Nanobody mutations at the surface of L-rhamnose mutarotase

A loop arginine of L-rhamnose mutarotase places a positive charge beside a cluster of phenylalanines and leucines, and this mixed surface is the site addressed here by a 117-residue nanobody. Every structure and outcome described is computed, and none comes from measurement.

Target sequence: MQRVAFQLCIKEGCEQAYDEAHRRVWPELISELRAAGVVEYSIFRRNQDLFLYMEVLSFDSFLQYLDESEVDRRWQQEMADLFVQVPSLRSGERFAMMNEVFHMSGQKTSTTDQERTNERMSSNGS

Starting nanobody: EVQLVESGGGLVQPGRSLTLSCAASGFTSDDYEIGWYRQAPGKQRELVAAINDGDTYYADSVKGRFTISRDNAKNSIYLQMNSLRPEDTALYYCAAGLNGSPFLKYWGQGTQVTVSS

Structure prediction before any mutation:
Amino acid sequence: MQRVAFQLCIKEGCEQAYDEAHRRVWPELISELRAAGVVEYSIFRRNQDLFLYMEVLSFDSFLQYLDESEVDRRWQQEMADLFVQVPSLRSGERFAMMNEVFHMSGQKTSTTDQERTNERMSSNGS
Amino acid sequence: EVQLVESGGGLVQPGRSLTLSCAASGFTSDDYEIGWYRQAPGKQRELVAAINDGDTYYADSVKGRFTISRDNAKNSIYLQMNSLRPEDTALYYCAAGLNGSPFLKYWGQGTQVTVSS
Repeated sequence: MQRVAFQLCIKEGCEQAYDEAHRRVWPELISELRAAGVVEYSIFRRNQDLFLYMEVLSFDSFLQYLDESEVDRRWQQEMADLFVQVPSLRSGERFAMMNEVFHMSGQKTSTTDQERTNERMSSNGS
Repeated sequence: EVQLVESGGGLVQPGRSLTLSCAASGFTSDDYEIGWYRQAPGKQRELVAAINDGDTYYADSVKGRFTISRDNAKNSIYLQMNSLRPEDTALYYCAAGLNGSPFLKYWGQGTQVTVSS
């Protein structure tokens, strides 16, 4: 299990179009995301800035799956005109990845469960 | 419509050079990054070099030995590979992505580079 976060950016004036498209994401795309190993996926928007967070079995396997998905390609082609290059993207990066600097599990439990947090916080995640 | 066709791979001795070529066609947008990835057997695909609007990137393992260049008139990109090593053996892919759309990526079929004494 990996926790992954990255940034995207949309064009000025595309806010409503972006939000509307995500009010009813294609059921077949949702199925593809689950098949690719996605467990949780949230997209947050403030103005043109997008912050994407996912919990996924393996991000590399997820990307390989989606690179071969015709459903995802159709979805991404419909969305492509809404985007601009995110300002934080570095040379050679495919995704403007964010570092995880803190994680706390959502349950109040024994000290033993806190010691297991290490297994849920991937120190080698990317 | 979008097509990337690689060429220039082959079998070569360590210390020698090769030039890979990628012919690109079918793009309807100017706003894209294009580059070279490689995948050795049993390993994950890795970015080797990329070029975006004149800016270049090289993986640390190839910096100083490989040079990426782009010929807009021919819609082609090139990877000059000097001082080749056995660990450079891989299937090399040309890949292009629209800036801002990291999930929308196009891949060639790959060209094999084998460095063996």

Numbering is sequential along each chain and follows no antibody scheme. All mutations are in the binder. At the start, its CDR3 loop meets the hydrophobic cluster and the arginine, target R94, while CDR2 lies against target S91 and G92.

E33R+T56E changes two residues at the edge of contact: E33 grazes target G92 and E93, and T56 grazes target S91. Our model suggests that the pair severely hinders recognition of the target. No reliable complex emerges, so contacts cannot show which charge change matters.

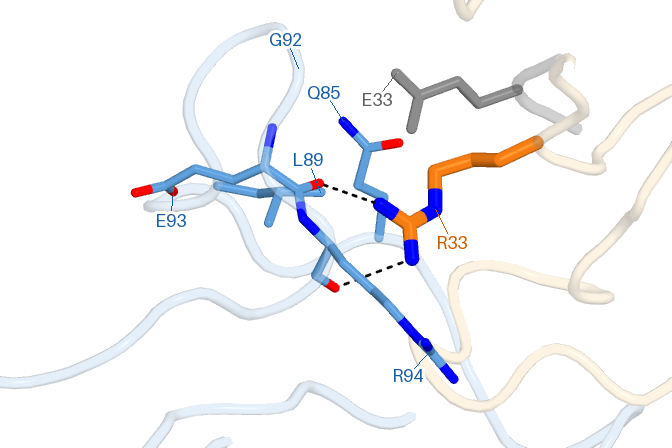
E33R is shown near target G92, E93 and R94, with the old side chain gray, the new one orange and target residues blue. In every panel, a dashed line is a polar contact in that particular model; the text goes by what most predictions agree on, which may be fewer bonds.

In S101A+F103M+L104N, the original S101 skims target A80 and F83, F103 nestles among target F6, F62, L63, L66, Q76 and F95, and L104 rests on target Q76 and Q77. The mutant's predicted grip is far looser than before. Its placement is uncertain, plausibly because both a rigid ring and a neighbouring nonpolar side chain are removed.

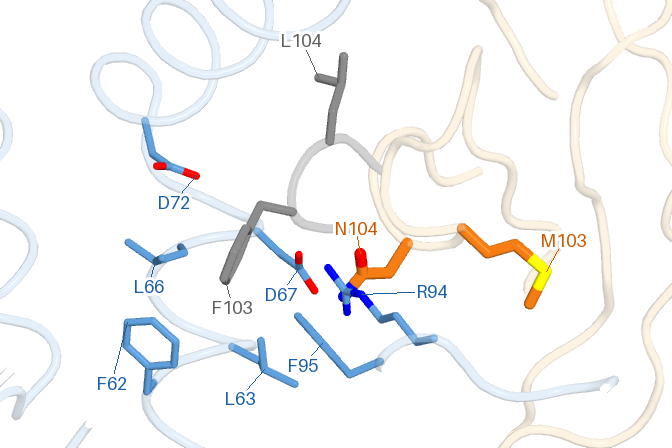
F103M and L104N are laid onto the earlier pose, near target F62, L66 and F95.

L98V+P102D+L104N replaces L104 again, along with L98, which brushes target A80, and P102, which lies against target L8, R94 and F95 and hydrogen bonds to R94 through its backbone. Computed binding is much weaker than that of the running best. The model finds no dependable arrangement. Although aspartate could complement target R94, it may be a poor substitute for proline's rigid, nonpolar ring.

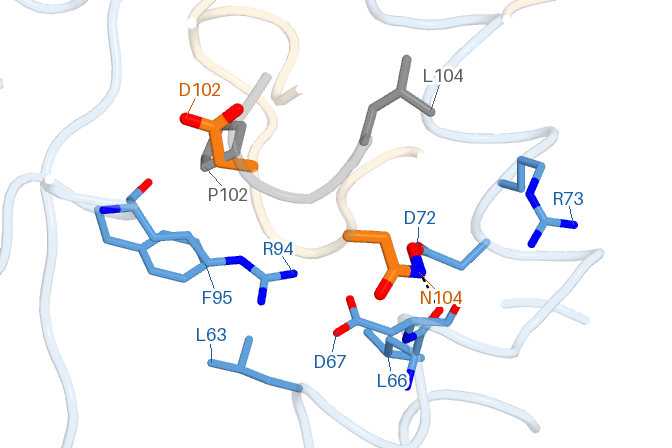
P102D and L104N appear with target R73, R94 and F95.

Y57Q+K105T removes a tyrosine resting on target S91 and G92 and a lysine lying against the similarly charged target R94. Introduced into the running best, it produces a large predicted loss in binding. The complex cannot be placed reliably, and any relief of repulsion is apparently outweighed, perhaps by lost packing.

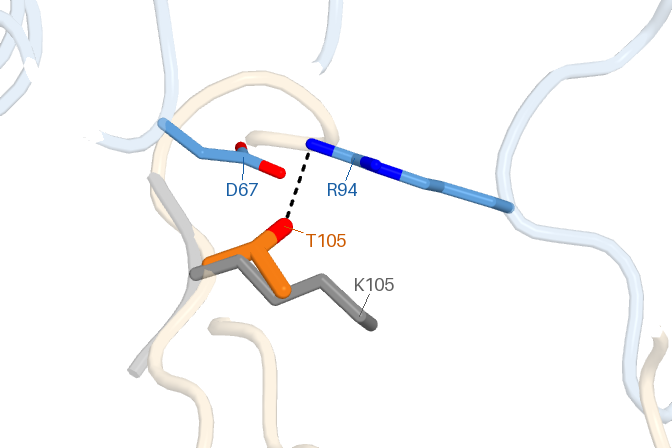
K105T is shown beside target D67 and R94.

S101I+F103Q alters the serine near target A80 and F83 and the ring within the hydrophobic cluster. Our model suggests that these mutations greatly impair recognition. No trustworthy pose results. A polar amide probably suits the cluster poorly, though the isoleucine may also contribute.

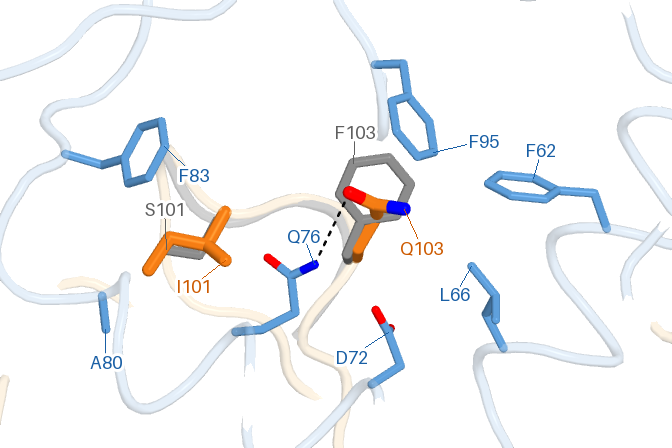
F103Q and S101I appear among target F62, L66, F83 and F95.

G97T+S101N changes a glycine with no stable target contact and the same serine near target A80 and F83. The modelled grip is tighter than before, and this mutant becomes the running best. N101 hydrogen bonds to target Q76 and leans on F83, while binder L98 settles against target A80 and the binder G100 backbone bonds to target Q85. The longer polar side chain may reach what serine cannot, but T97, still without a steady contact, could help by shaping the loop.

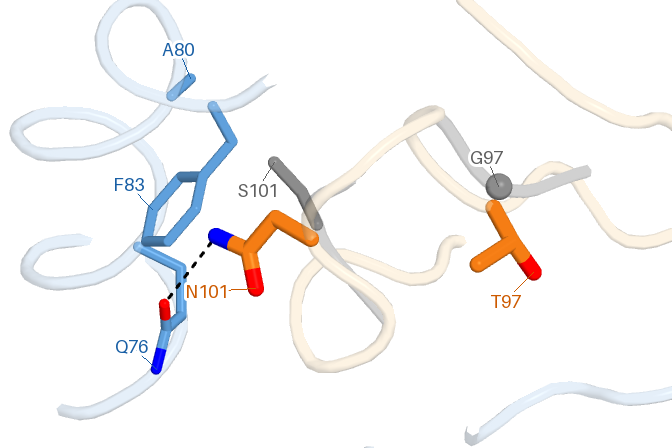
S101N and G97T are shown with target Q76, A80 and F83.

D30S+N99L replaces D30, which has no lasting target contact, and N99, which now only grazes target Q85. Predicted binding is weaker than that of the running best. L99 packs against target Q85, but the backbone bond from binder G100 to that residue disappears, possibly an unfavorable trade in this loop. The share of D30S is unresolved.

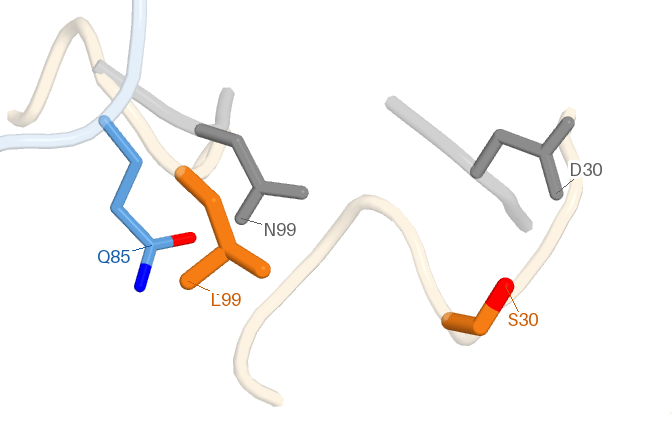
N99L and D30S are shown with target Q85.

N101R+F103V+K105E affects N101 at target Q76 and F83, F103 in the cluster, and K105, which adjoins target R94 and now makes a backbone hydrogen bond to target R73. Together the mutations produce a large loss in computed binding. With no reliable structure, crowding by arginine and a cavity left by valine remain conjectures.

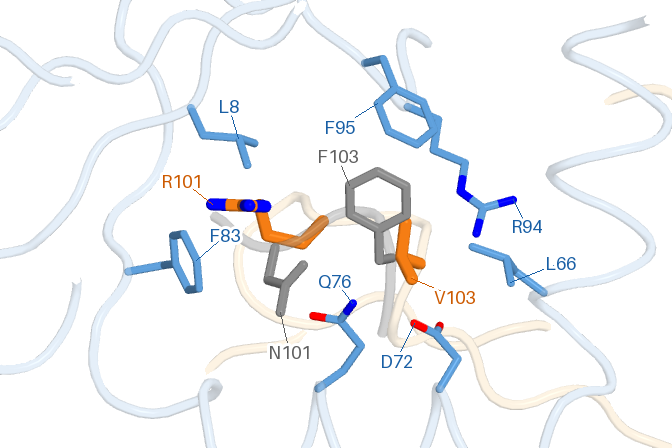
F103V and N101R are overlaid on the earlier pose, near target Q76, F83 and F95.

G100Q+K105L changes the glycine bonded to target Q85 and the lysine at target R73 and R94. Our model suggests that this combination strongly hinders recognition. Q100 meets target F83 and V84, and L105 meets target D67 and R94, but binder Y106 and W107 lose hydrogen bonds to target Q77 and D67. Both replaced residues' backbone bonds also vanish, and the new contacts seem not to compensate.

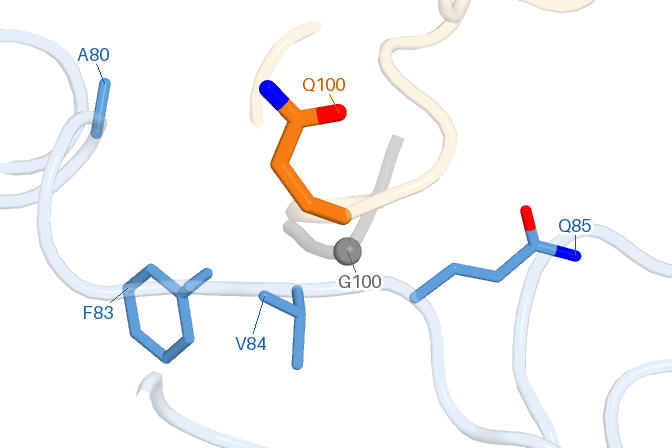
G100Q appears beside target F83, V84 and Q85.

Y106W enlarges a residue that rests on target R73 and hydrogen bonds to Q77. The predicted grip is looser than before. Tryptophan only skims both partners, and binder L98, G100 and W107 lose contacts too. Tyrosine's smaller ring and hydroxyl probably fit this polar helix surface better.

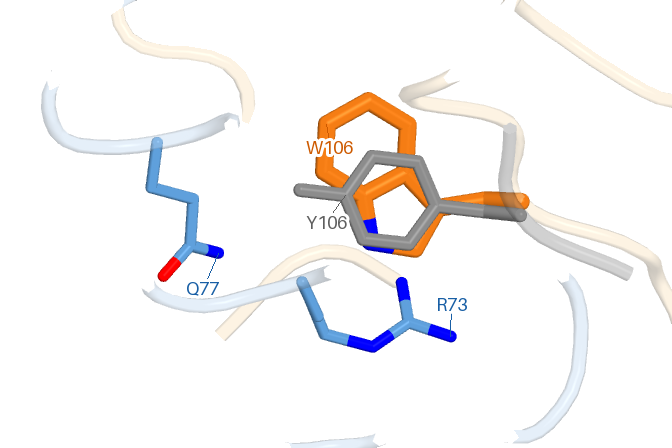
Y106W is shown with target R73 and Q77.

G100R puts a long, charged side chain on the residue whose backbone bonds to target Q85. Computed binding is stronger than that of the running best, and the mutation is carried forward. R100 forms a salt bridge with target D81, hydrogen bonds to the A80 backbone and lies across F83 and V84. Binder E33 and N101 also gain bonds to the backbones of target G92 and Q76. Arginine likely suits this spot because its stem covers nonpolar surface while its tip reaches the acid.

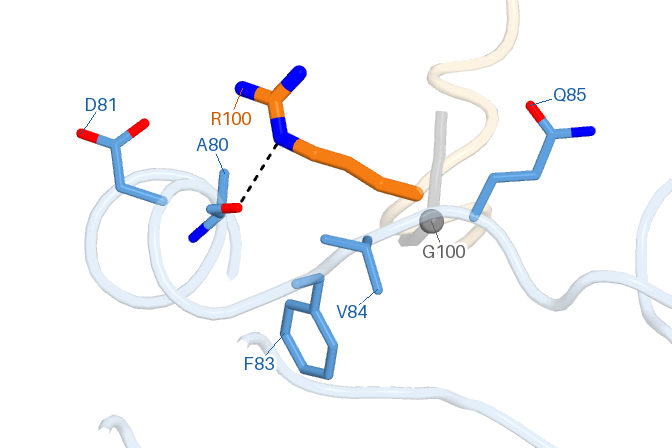
G100R appears with target A80, D81, F83 and V84.

E33D+R100K+N101P alters that arginine, the glutamate bonded to target G92 and the asparagine bonded twice to target Q76. In the running best, these mutations produce a large predicted loss in binding. The nanobody shifts and gains contacts with target S91, but the bonds to target D81 and Q76 disappear, as does the one from binder P102 to target R94. Extra contact at S91 apparently cannot replace this CDR3 network.

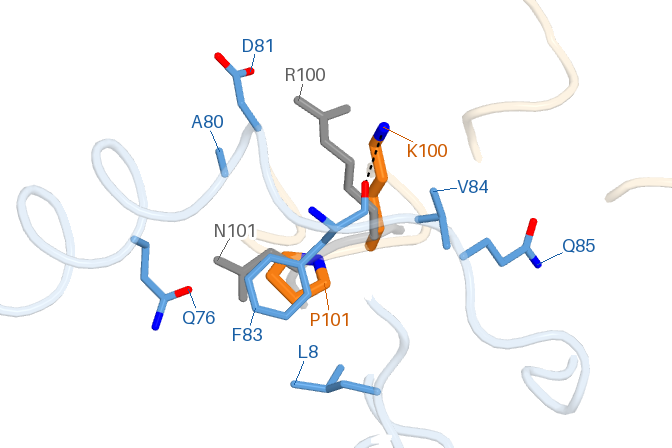
R100K and N101P are shown near target Q76, D81 and F83.

D55Q+P102N+L104Y replaces D55, marginally in contact with target S91, P102 at target L8, R94 and F95, and L104 at target R73, Q76 and Q77. Our model suggests that recognition suffers greatly. No credible pose is available to explain this, although losing proline may again unsettle the loop.

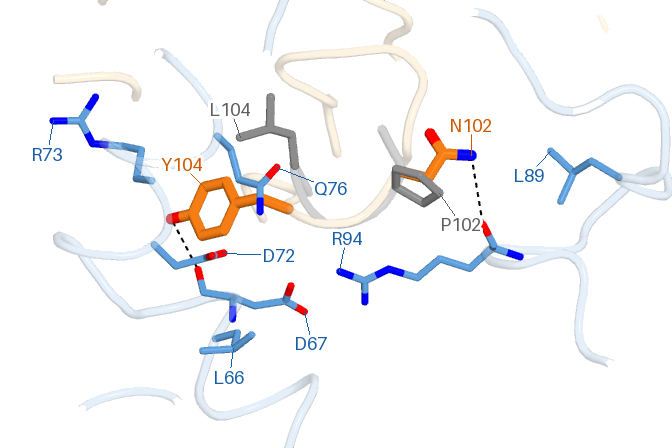
L104Y and P102N appear with target R73, Q76 and R94.

A50S+L104Q changes an alanine that brushes target G92 and the leucine spanning target R73, Q76 and Q77. The modelled grip is much looser than before. S50 keeps the faint contact, whereas Q104 retains only target Q76, and binder R100 loses its salt bridge. Leucine may help seat the whole loop, though the two mutations are not separated.

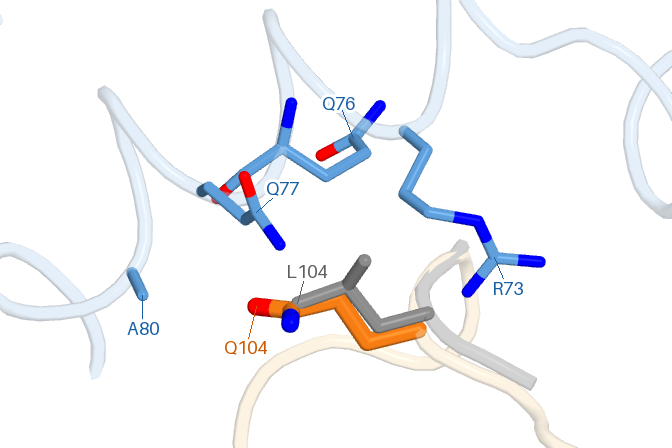
L104Q is shown against target R73, Q76 and Q77.

R100K+F103L+L104Y exchanges the arginine paired with target D81, the ring in the cluster and the leucine on target R73, Q76 and Q77. Predicted binding is far weaker than that of the running best. K100 makes no salt bridge, L103 reaches only target F6 and F95, and Y104 misses target Q77. Preserving charge or hydrophobicity seems insufficient when shape changes.

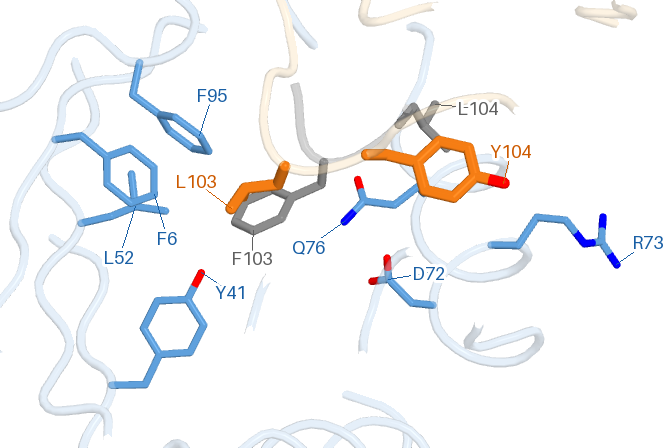
F103L and L104Y appear among target F6, R73, Q76 and F95.

D55E+R100G lengthens an acid that grazes target S91 and removes the side chain engaging target A80, D81, F83 and V84. Introduced into the running best, it produces a loss in computed binding. E55 has no steady partner, and G100 recovers its backbone bond to target Q85. The contacts gained with G100R are undone, which probably explains the decline.

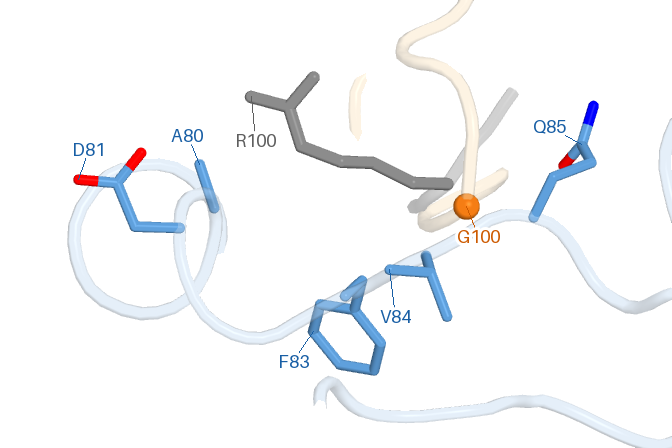
R100G is shown with target D81, F83 and Q85.

N99I makes a residue resting against target Q85 nonpolar. Our model suggests that it does not appreciably affect recognition, and it is not retained. I99 keeps that packing, although binder N101 loses its bond to the target Q76 backbone. The amide at position 99 appears dispensable in this background.

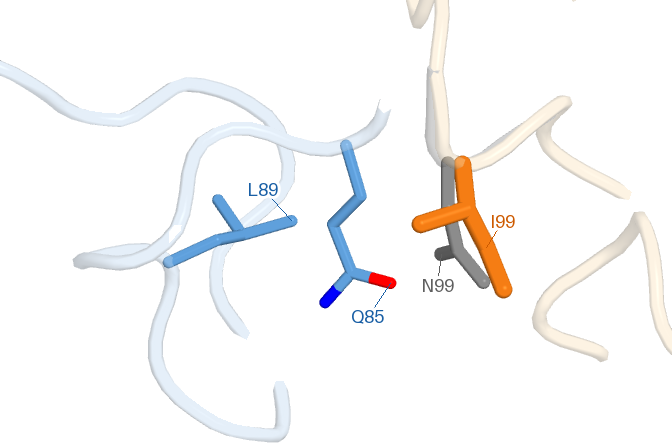
N99I appears beside target Q85 and L89.

G54V+N99L+K105R changes a CDR2 glycine without stable contacts, the asparagine on target Q85 and the lysine at target R73 and R94. The predicted grip is tighter than before, and all three mutations are kept. V54 has no steady contact, L99 stays on target Q85, and R105 remains beside target R94 without the backbone bond to R73. Binder N52 gains a hydrogen bond to target S91, perhaps through an adjustment of CDR2, but no single mutation can be credited.

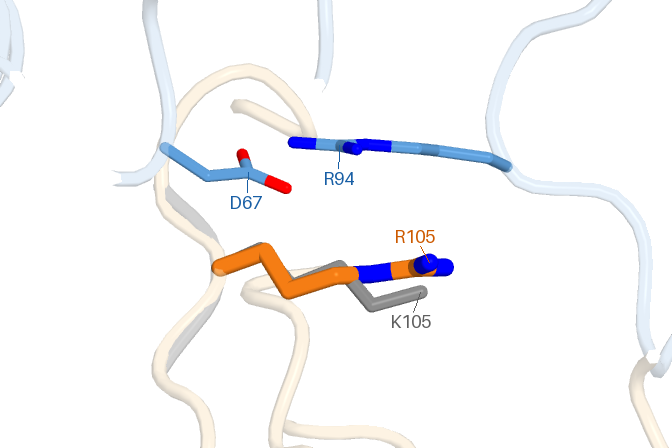
K105R is shown with target D67 and R94.

The best design overall carries G54V+G97T+N99L+G100R+S101N+K105R and is predicted to bind far better than the starting nanobody.

Final sequence: EVQLVESGGGLVQPGRSLTLSCAASGFTSDDYEIGWYRQAPGKQRELVAAINDVDTYYADSVKGRFTISRDNAKNSIYLQMNSLRPEDTALYYCAATLLRNPFLRYWGQGTQVTVSS

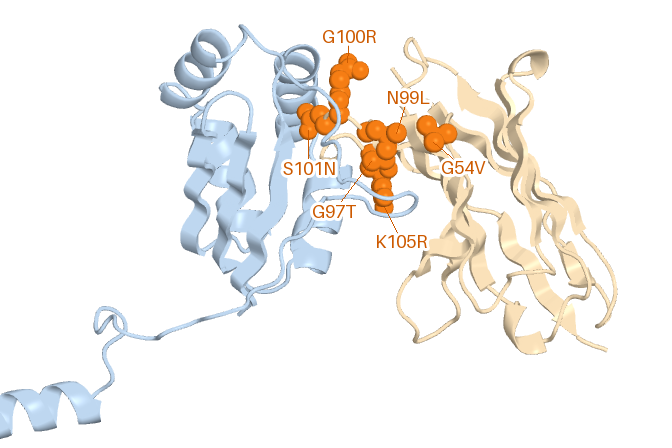
The final complex shows the target in pale blue, the binder in pale orange and side chains that differ from the start as orange spheres.

The predictions favor an interface carried by CDR3, with a nonpolar centre: P102 against target L8, R94 and F95, the F103 ring in the hydrophobic cluster, and L104 on the helix bearing target Q76. Every mutant altering this centre fares much worse, although each carries several mutations. Around it, the model prefers arginine at binder position 100 to reach target D81, asparagine at 101 to bond with target Q76, and tyrosine at 106 to bond with target Q77. Binder E33, N52 and Y57 hold the target's S91 and G92 loop, and binder W107 bonds to target D67.

Binder position 99 accepts a nonpolar side chain in the designs carrying R100, and the favored designs keep a positive residue at 105 despite nearby target R94. The predictions argue against shrinking the centre or making it polar, enlarging Y106 to tryptophan, and trading the surrounding hydrogen bonds and salt bridge for packing alone.